Substitutions in an antibody Fv against a TusE/DsrC/DsvC family sulfur relay protein

Our target is a TusE/DsrC/DsvC family sulfur relay protein from Desulfobacter: MATLEFNGKTFEIDEDGFLLDYNMYNEEWVKYVQTQEGIDEMTDEHWKLVEVLQDYYEKNGIAPMVRVLSKLTKFKLKHIYELFPSGPGKGACKMAGLPKPTGCV

Our starting Fv, with heavy (H:) and light (L:) chains each numbered sequentially: VH: EVKLLESGGGLVQPGGSLKLSCAASGFDIDDYDMNWVRQAPGKGLEWIGEIRKGGTKINYTPSLKDKFIISRDNAKNTLYLQMIKVRSEDTALYYCVREGSDGYGLASWGQGTLVTVSA VL: QAVVTQESALTTSPGETVTLTCRSSTGTGMEDVLVNWVQEKPDHLFTGLIGGTDTRLPGVPARFSGSLIGDKAALTITGAQTEDEAIYFCALDLKKTTVFGGGTKLTVL

Predicted complex (target, then binder):
């Protein structure tokens, strides 16, 4: 368990940098992860990934596997990595405020 | 009706250059990820690279990165593969491949164009 | 780069269910990548069958299905037909590259 401070906001994170409480997700969390990923500007496709992940998590209590995420977004794995260099787990799920994914990266 | 027609293959000497074309019809190539794949005689398939829909992002098989240049001309609805300093191991059928609707699956293939590298 | 392994050859009969498999040598689990399946018929006639591991592409007969079985991706043909005699390739969609397996020659006798 660790604490992260960014732009005057404090976040509680696990050892891999994921939010411990999904309800702490906010626009400063997005900016923080955006900075860590090296994303210059968030695009509609970035937001599509984040929003699909959040919707799935809110309905199911877990992150989708990569093949499910690919079906829901219609993005292949290479495209997900182009949007989030750390990948669907460490990049996109983290930005979405989800806990560390089980069974998928 | 989706159609892909490769052309520009033929006999080339080692060290030479060759530019292959893939004329697409029935769809706009800017709306789909487009790929080049090759098959050497008696061998399996090797992915060469792709050009992403809507932009100029291009990915290559790492070992082939300096041997090929993928490009497209949206006005002519044509995909290109420029081959640089070819070697005998570049002898193969070269295929143009469109990914499926919404950008995944290796759905539609051309019939290929043969490149033969011979002294 | 990952090595992708498929059966070299399989034989089945019309009406039988046959399963072709695909795995990576690098220890990457198949649930962590996306798998495409492609059919090659004589004279280099290639057709995509499956994208995204389990999504049948448009126009592909319902007897073809994609799945995960253990640490492998699988293409299952339920009720094989004589026209299914072909070579089947899997291809892994990785983060910057695509890697083909060696292909499985399916004979339907």
């Amino acid at each position: 368990m660790a604490t992260l401070e960014f732009n005057g906001k404090t976040f509680e994170i696990d050892e891999d940098g994921f939010l411990l409480d999904y309800n702490m997700y906010n626009e400063e969390w997005v900016k923080y992860v955006q900075t860590q990923e090296g994303i210059d500007e968030m695009t509609d496709e970035h937001w599509k990934l984040v929003e699909v992940l959040q919707d799935y998590y809110e309905k199911n209590g877990i992150a989708p596997m990569v093949r499910v995420l690919s079906k829901l977004t219609k993005f292949k794995l290479k495209h997900i990595y182009e949007l989030f260099p750390s990948g669907p787990g460490k990049g996109a799920c983290k930005m979405a405020g989800l806990p560390k994914p089980t069974g998928c990266v | 009706e989706v159609k892909l027609l490769e052309s520009g293959g033929g006999l080339v000497q080692p060290g030479g250059s060759l530019k292959l074309s893939c004329a697409a019809s029935g769809f706009d190539i800017d709306d789909y990820d487009m790929n080049w794949v090759r098959q050497a005689p008696g061998k399996g398939l090797e992915w060469i690279g792709e050009i992403r829909k809507g932009g100029t992002k291009i990915n290559y098989t790492p070992s082939l990165k300096d041997k090929f240049i993928i490009s497209r001309d949206n006005a002519k609805n044509t995909l290109y593969l420029q081959m640089i300093k070819v070697r005998s191991e570049d002898t193969a059928l070269y295929y143009c491949v469109r990914e499926g609707s919404d950008g995944y699956g290796l759905a539609s293939w051309g019939q290929g164009t043969l490149v033969t590298v011979s002294a | 780069q990952a090595v992708v392994t498929q059966e070299s050859a399989l034989t089945t009969s019309p009406g039988e269910t046959v399963t072709l498999t695909c795995r990576s040598s690098t220890g990457t689990g198949m649930e962590d990548v996306l798998v495409n399946w492609v059919q090659e018929k004589p004279d280099h006639l290639f057709t995509g069958l499956i994208g995204g591991t389990d999504t049948r592409l448009p126009g592909v007969p319902a007897r073809f299905s994609g799945s995960l079985i253990g640490d492998k991706a699988a293409l299952t043909i339920t009720g094989a037909q004589t026209e299914d005699e072909a070579i089947y390739f899997c291809a892994l969609d990785l983060k910057k590259t695509t890697v083909f397996g060696g292909g499985t020659k399916l004979t339907v006798l």

However believable they look, the structures and binding effects here are computed, not measured.

We begin with H:D102Q and L:D93F, and the predicted interface binds far worse. H:D102 forms a salt bridge with the target's K74, while L:D93, in CDR-L3, pairs with K78 and hydrogen-bonds to the backbone of L77 and K78. Both charges disappear, and the variant cannot be placed reliably. The starting design remains our incumbent, the best so far.

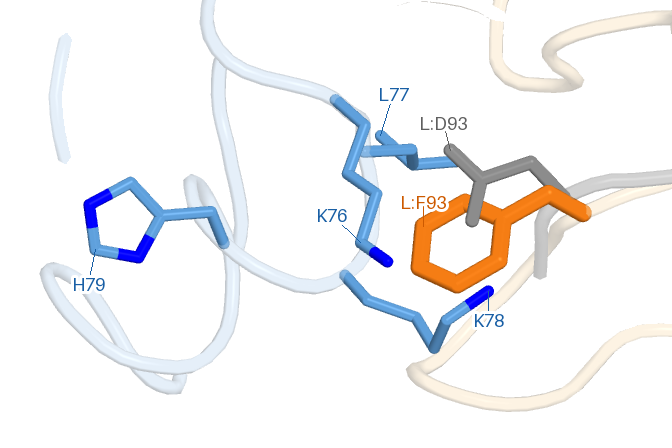
L:D93F, overlaid on the earlier pose near K76, L77, K78 and H79, with the old side chain gray, the new one orange and target residues blue. Only one of the repeated predictions is pictured each time, with dashes for its possible hydrogen bonds; some don't hold up in repeat predictions, and the text doesn't count them.

If H:D33S and H:G103R are engineered in, the target is predicted to find a much looser partner. H:D33 bridges to K76, which H:G103 only grazes. No dependable structure emerges, but removing an acid and adding an arginine beside the same lysine plausibly creates repulsion.

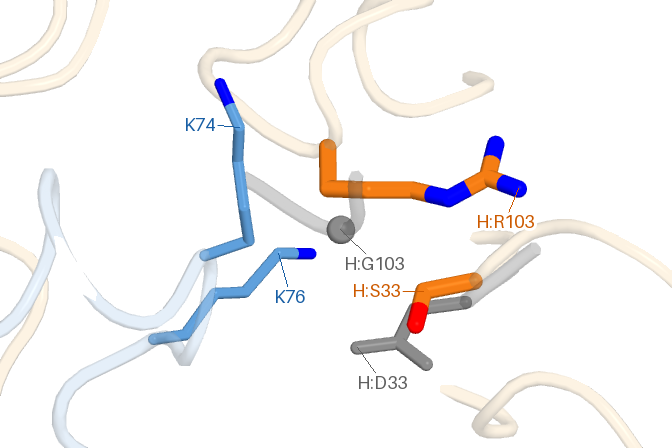
H:G103R and H:D33S with the target's K74 and K76.

Under L:L34Y, L:D93S and L:K95R, predicted affinity falls sharply. In the incumbent, L:L34 nestles against V66, R67, S70 and K76, and L:K95 leans on Y81. Tyrosine may crowd the first site, and serine gives up the charge facing K78, but the binding geometry is too uncertain to check.

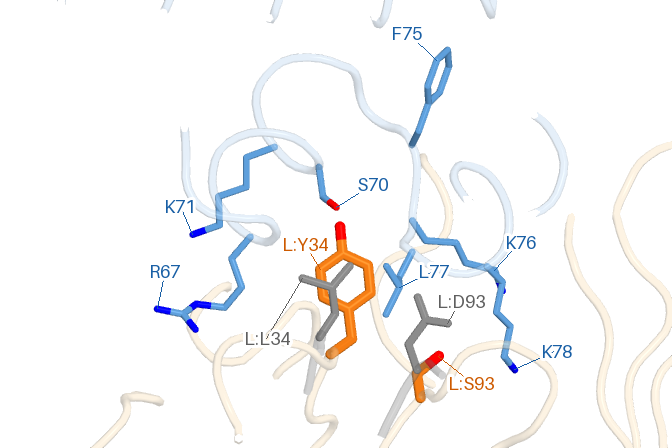
L:L34Y and L:D93S with the target's R67, S70, K71 and F75 through K78.

For the variant with H:R52K, L:E31R and L:L94G, the modelled interface binds much more weakly, with no settled arrangement. H:R52, in CDR-H2, lies along K76, hydrogen-bonds to H79 and pairs with E82. Lysine keeps the charge but lacks arginine's broad, flat tip. The two light-chain residues are peripheral, though either could share responsibility.

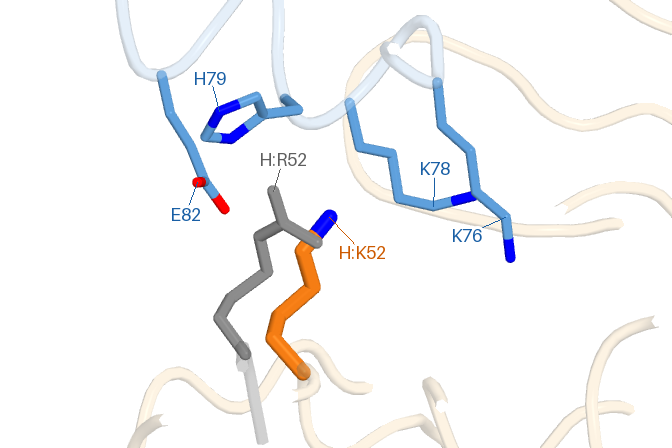
H:R52K with the target's K76, K78, H79 and E82.

With L:L34G, L:D54N and L:D93E, the target should meet a looser partner, by prediction. Glycine abandons the leucine's contacts. In CDR-L2, asparagine trades salt bridges to R67 and K71 for a hydrogen bond to K71. L:E93 still pairs with K78 but loses the backbone bonds. We cannot separate these effects.

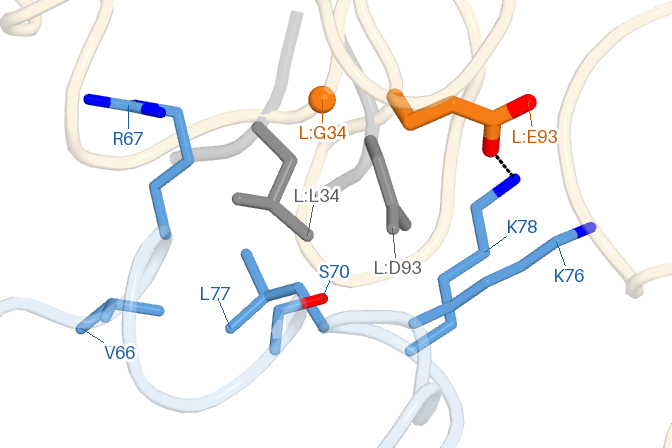
L:D93E and L:L34G with the target's V66, R67, S70 and K76 through K78.

Under H:R52Y and H:D102Y, computed affinity drops steeply. Neither tyrosine can reproduce the original salt bridge, to E82 and K74 respectively. That is a likely cost, although we have no trustworthy complex to inspect.

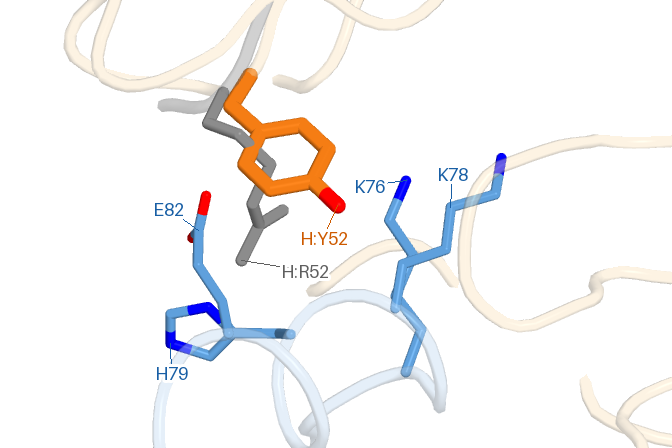
H:R52Y with the target's K76, K78, H79 and E82.

For H:D30G, H:Y104L and L:K96S together, the predicted interface binds better. Position H:30 makes no lasting contact either way, H:L104 brushes S70 much as tyrosine did, and L:96 stays marginal to K78. Removing a positive charge there may help. L:T97 gains a backbone hydrogen bond to K78, while hydrogen bonds to H79 and E82 disappear, so the contacts offer no clear explanation. We carry all three substitutions forward.

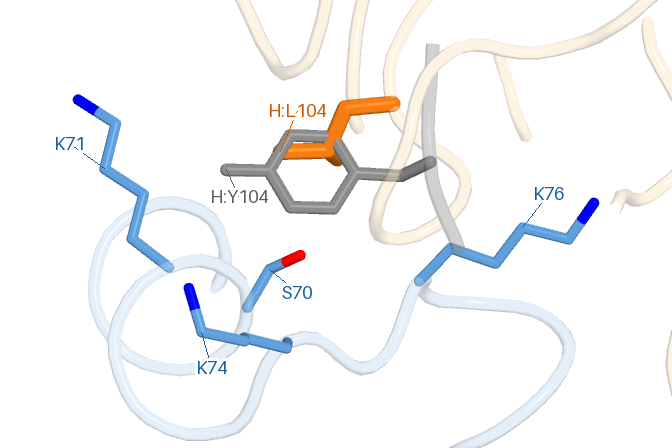
H:Y104L with the target's S70, K71, K74 and K76.

If we introduce H:K57I and L:T98D, the target gets a looser partner in the prediction. Position H:57 only skims E82, before and after. At L:98, a hydrogen bond to K78 becomes a salt bridge, which looks attractive, but L:T97 loses its bond to that lysine and H:R52 its packing against K76. The incumbent stands.

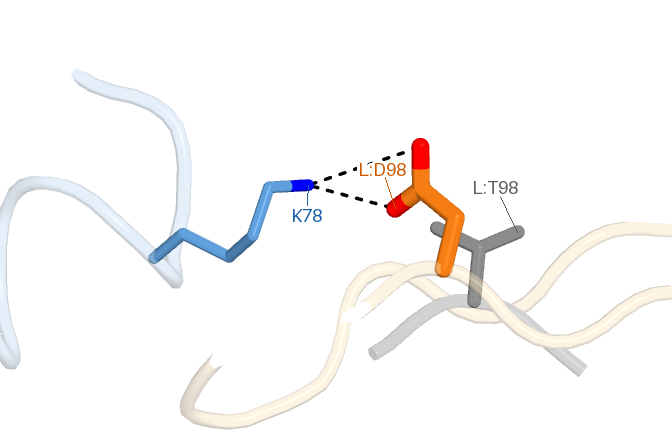
L:T98D with the target's K78.

Under L:T98R alone, predicted affinity moves far downward. Threonine's hydrogen bond to K78 gives way to a positive charge close to both K76 and K78. Repulsion is the natural reading.

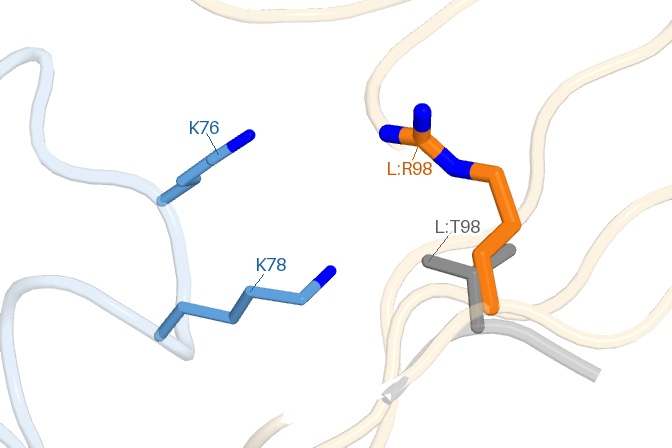
L:T98R with the target's K76 and K78.

For the L:K95T variant, the computed interface is much weaker. Both side chains touch Y81, while elsewhere L:L34 loses V66 and H:E50 gains a bridge to K78. Perhaps lysine's long chain covers the aromatic ring better, but the contacts hardly explain so large a loss.

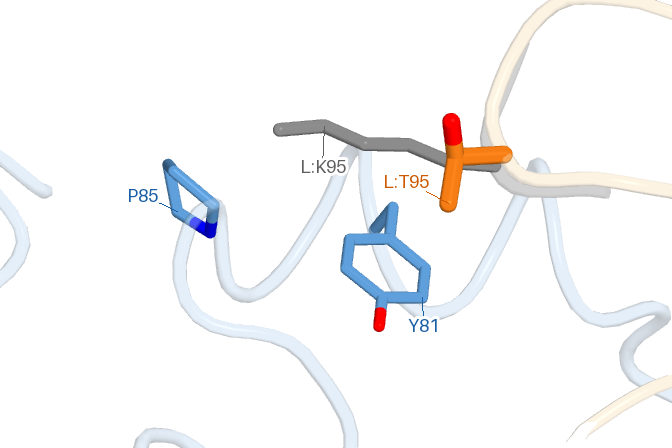
L:K95T with the target's Y81 and P85.

If L:D93E and L:T97H go in, the target is expected to find a tighter partner. The incumbent's L:D93 offers just a salt bridge to K78. The longer glutamate instead lies against K76, L77 and K78 and hydrogen-bonds to the backbone of the latter two, while H:E50 picks up a bridge to K78. Histidine gives up L:T97's backbone bond and sits at the margin. The pair becomes our incumbent.

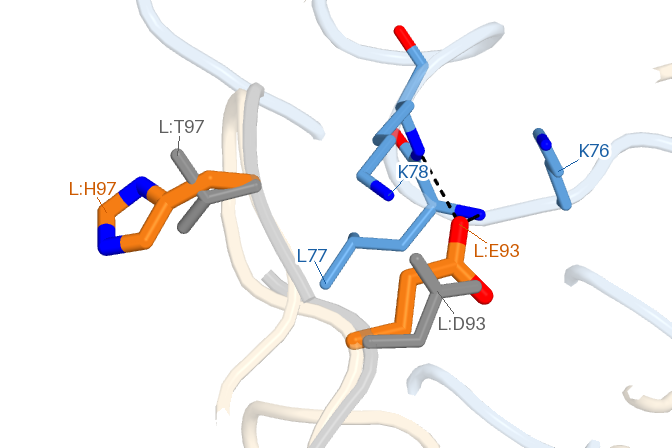
L:D93E and L:T97H with the target's K76, L77 and K78.

Under H:R52E and L:G29V, modelled affinity declines heavily. Position L:29 stays clear of the target. Charge reversal at H:52 removes a like charge beside K76, but also sacrifices packing there and turns attraction to E82 into repulsion. Even on this lysine-rich surface, an acid apparently needs the right neighbour.

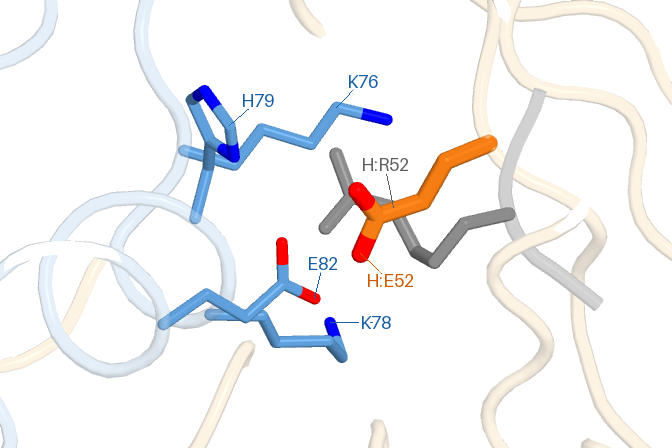
H:R52E with the target's K76, K78, H79 and E82.

For H:E50Y with L:T55E, the interface is predicted to bind far worse. H:E50 bridges both K76 and K78, whereas tyrosine only rests against K78 and hydrogen-bonds to E82. L:E55 turns a glancing contact with K71 into a salt bridge, which seemingly cannot repay the loss at the centre.

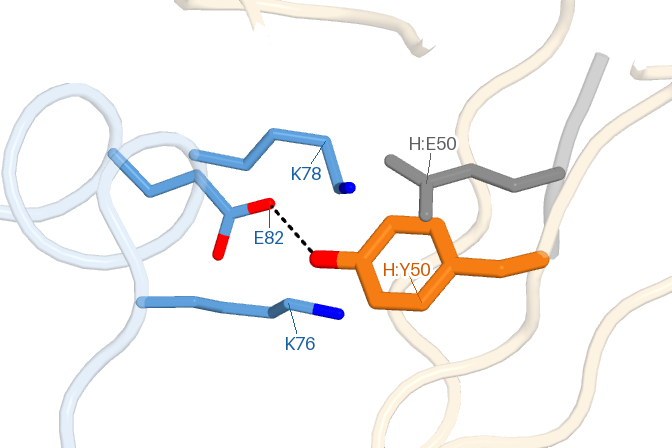
H:E50Y with the target's K76, K78 and E82.

Given H:K57Y, L:L34F and L:D54S, the target faces a far looser predicted partner, with no reliable fit. The incumbent's H:K57 contacts E82, L:L34 fits snugly among V66, R67, S70, K76 and L77, and L:D54 bridges R67 and K71. Added bulk and lost charge are both suspects.

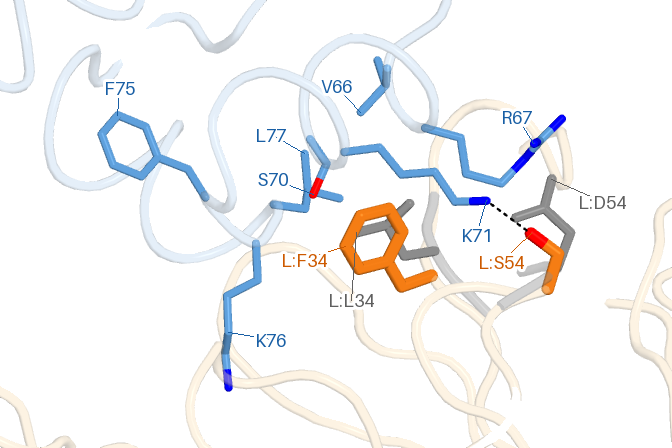
L:L34F and L:D54S with the target's V66, R67, S70, K71 and F75 through L77.

Under L:T98D by itself, predicted affinity moves upward. The hydrogen bond to K78 again becomes a salt bridge, and now the framework residue H:W47 meets K78 and H:R52 meets H79. An acid suits this spot where arginine does not. The earlier setback with this substitution could reflect H:K57I or the different CDR-L3 around it. We keep L:D98.

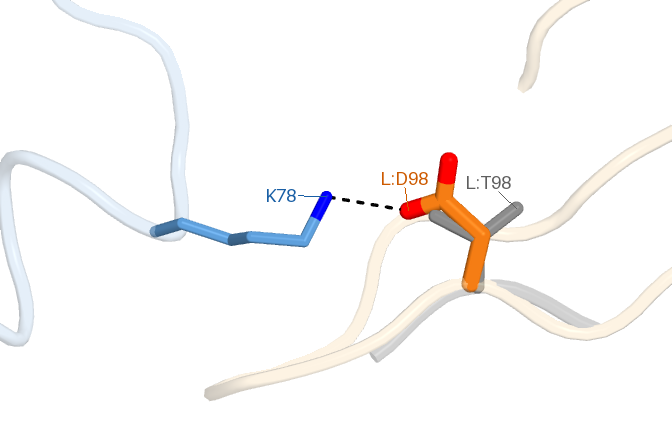
L:T98D with the target's K78.

For the reversion L:E93D, the modelled interface binds far worse. Aspartate keeps the backbone hydrogen bonds and even bridges to K78, but loses glutamate's packing against K76 and K78. H:R52 also loses its packing against K76, and H:D102 against K74. With L:D98 present, the extra methylene seems to matter more than another salt bridge.

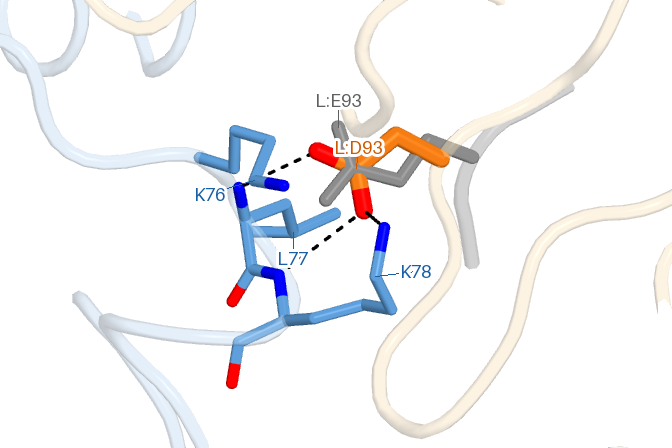
L:E93D with the target's K76, L77 and K78.

If L:L34V is engineered in, the target is predicted to find a much looser partner. Leucine reaches V66, R67, S70 and L77, but the shorter valine reaches only R67, and L:E93 slips away from K76. Hydrophobicity without the reach appears insufficient.

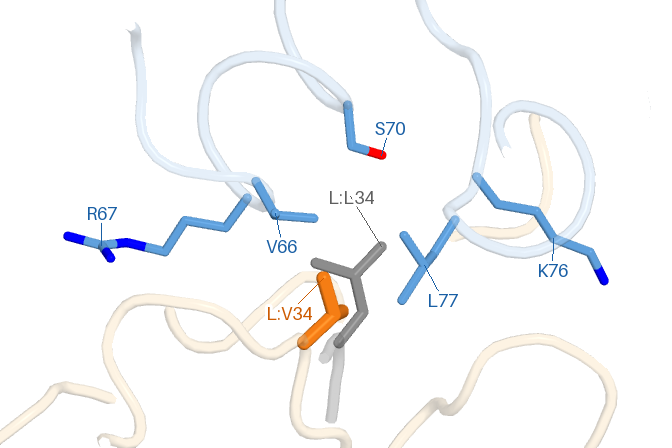
L:L34V with the target's V66, R67, S70, K76 and L77.

So the best design carries H:D30G, H:Y104L, L:D93E, L:K96S, L:T97H and L:T98D. Its interface is confidently modelled, and it is predicted to bind far better than the start.

Here is its sequence: VH: EVKLLESGGGLVQPGGSLKLSCAASGFDIGDYDMNWVRQAPGKGLEWIGEIRKGGTKINYTPSLKDKFIISRDNAKNTLYLQMIKVRSEDTALYYCVREGSDGLGLASWGQGTLVTVSA VL: QAVVTQESALTTSPGETVTLTCRSSTGTGMEDVLVNWVQEKPDHLFTGLIGGTDTRLPGVPARFSGSLIGDKAALTITGAQTEDEAIYFCALELKSHDVFGGGTKLTVL

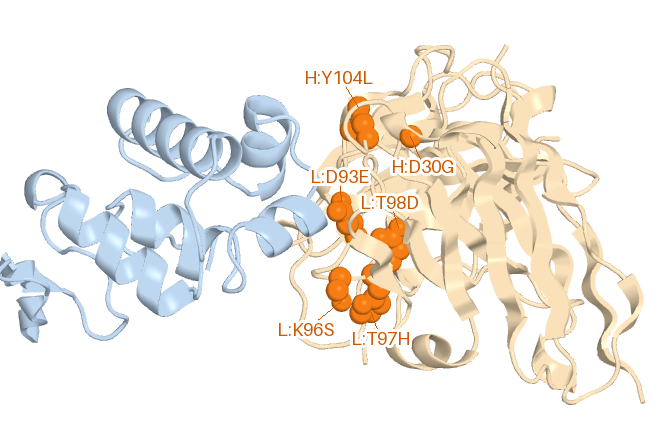
The whole final complex, with the target pale blue, the binder pale orange and side chains that differ from the start as orange spheres.

What does this target want? The predictions favor acids around its basic residues: H:D33, H:E50 and H:E99 at K76, L:D98 at K78, L:D54 at R67 and K71, and H:D102 beside K74. Several of these are changed only in combination, and H:E99 never, so their individual worth is inferred. Single substitutions give firmer support for aspartate at L:98, glutamate at L:93 reaching along K76 to K78, leucine at L:34 against V66, R67, S70 and L77, and lysine at L:95 beside Y81. Arginine at H:52, facing E82, also looks worth keeping. The predictions argue against adding positive charge near K76 and K78, replacing the central charged residues with aromatics, and shortening the side chains at L:34, L:93 or L:95.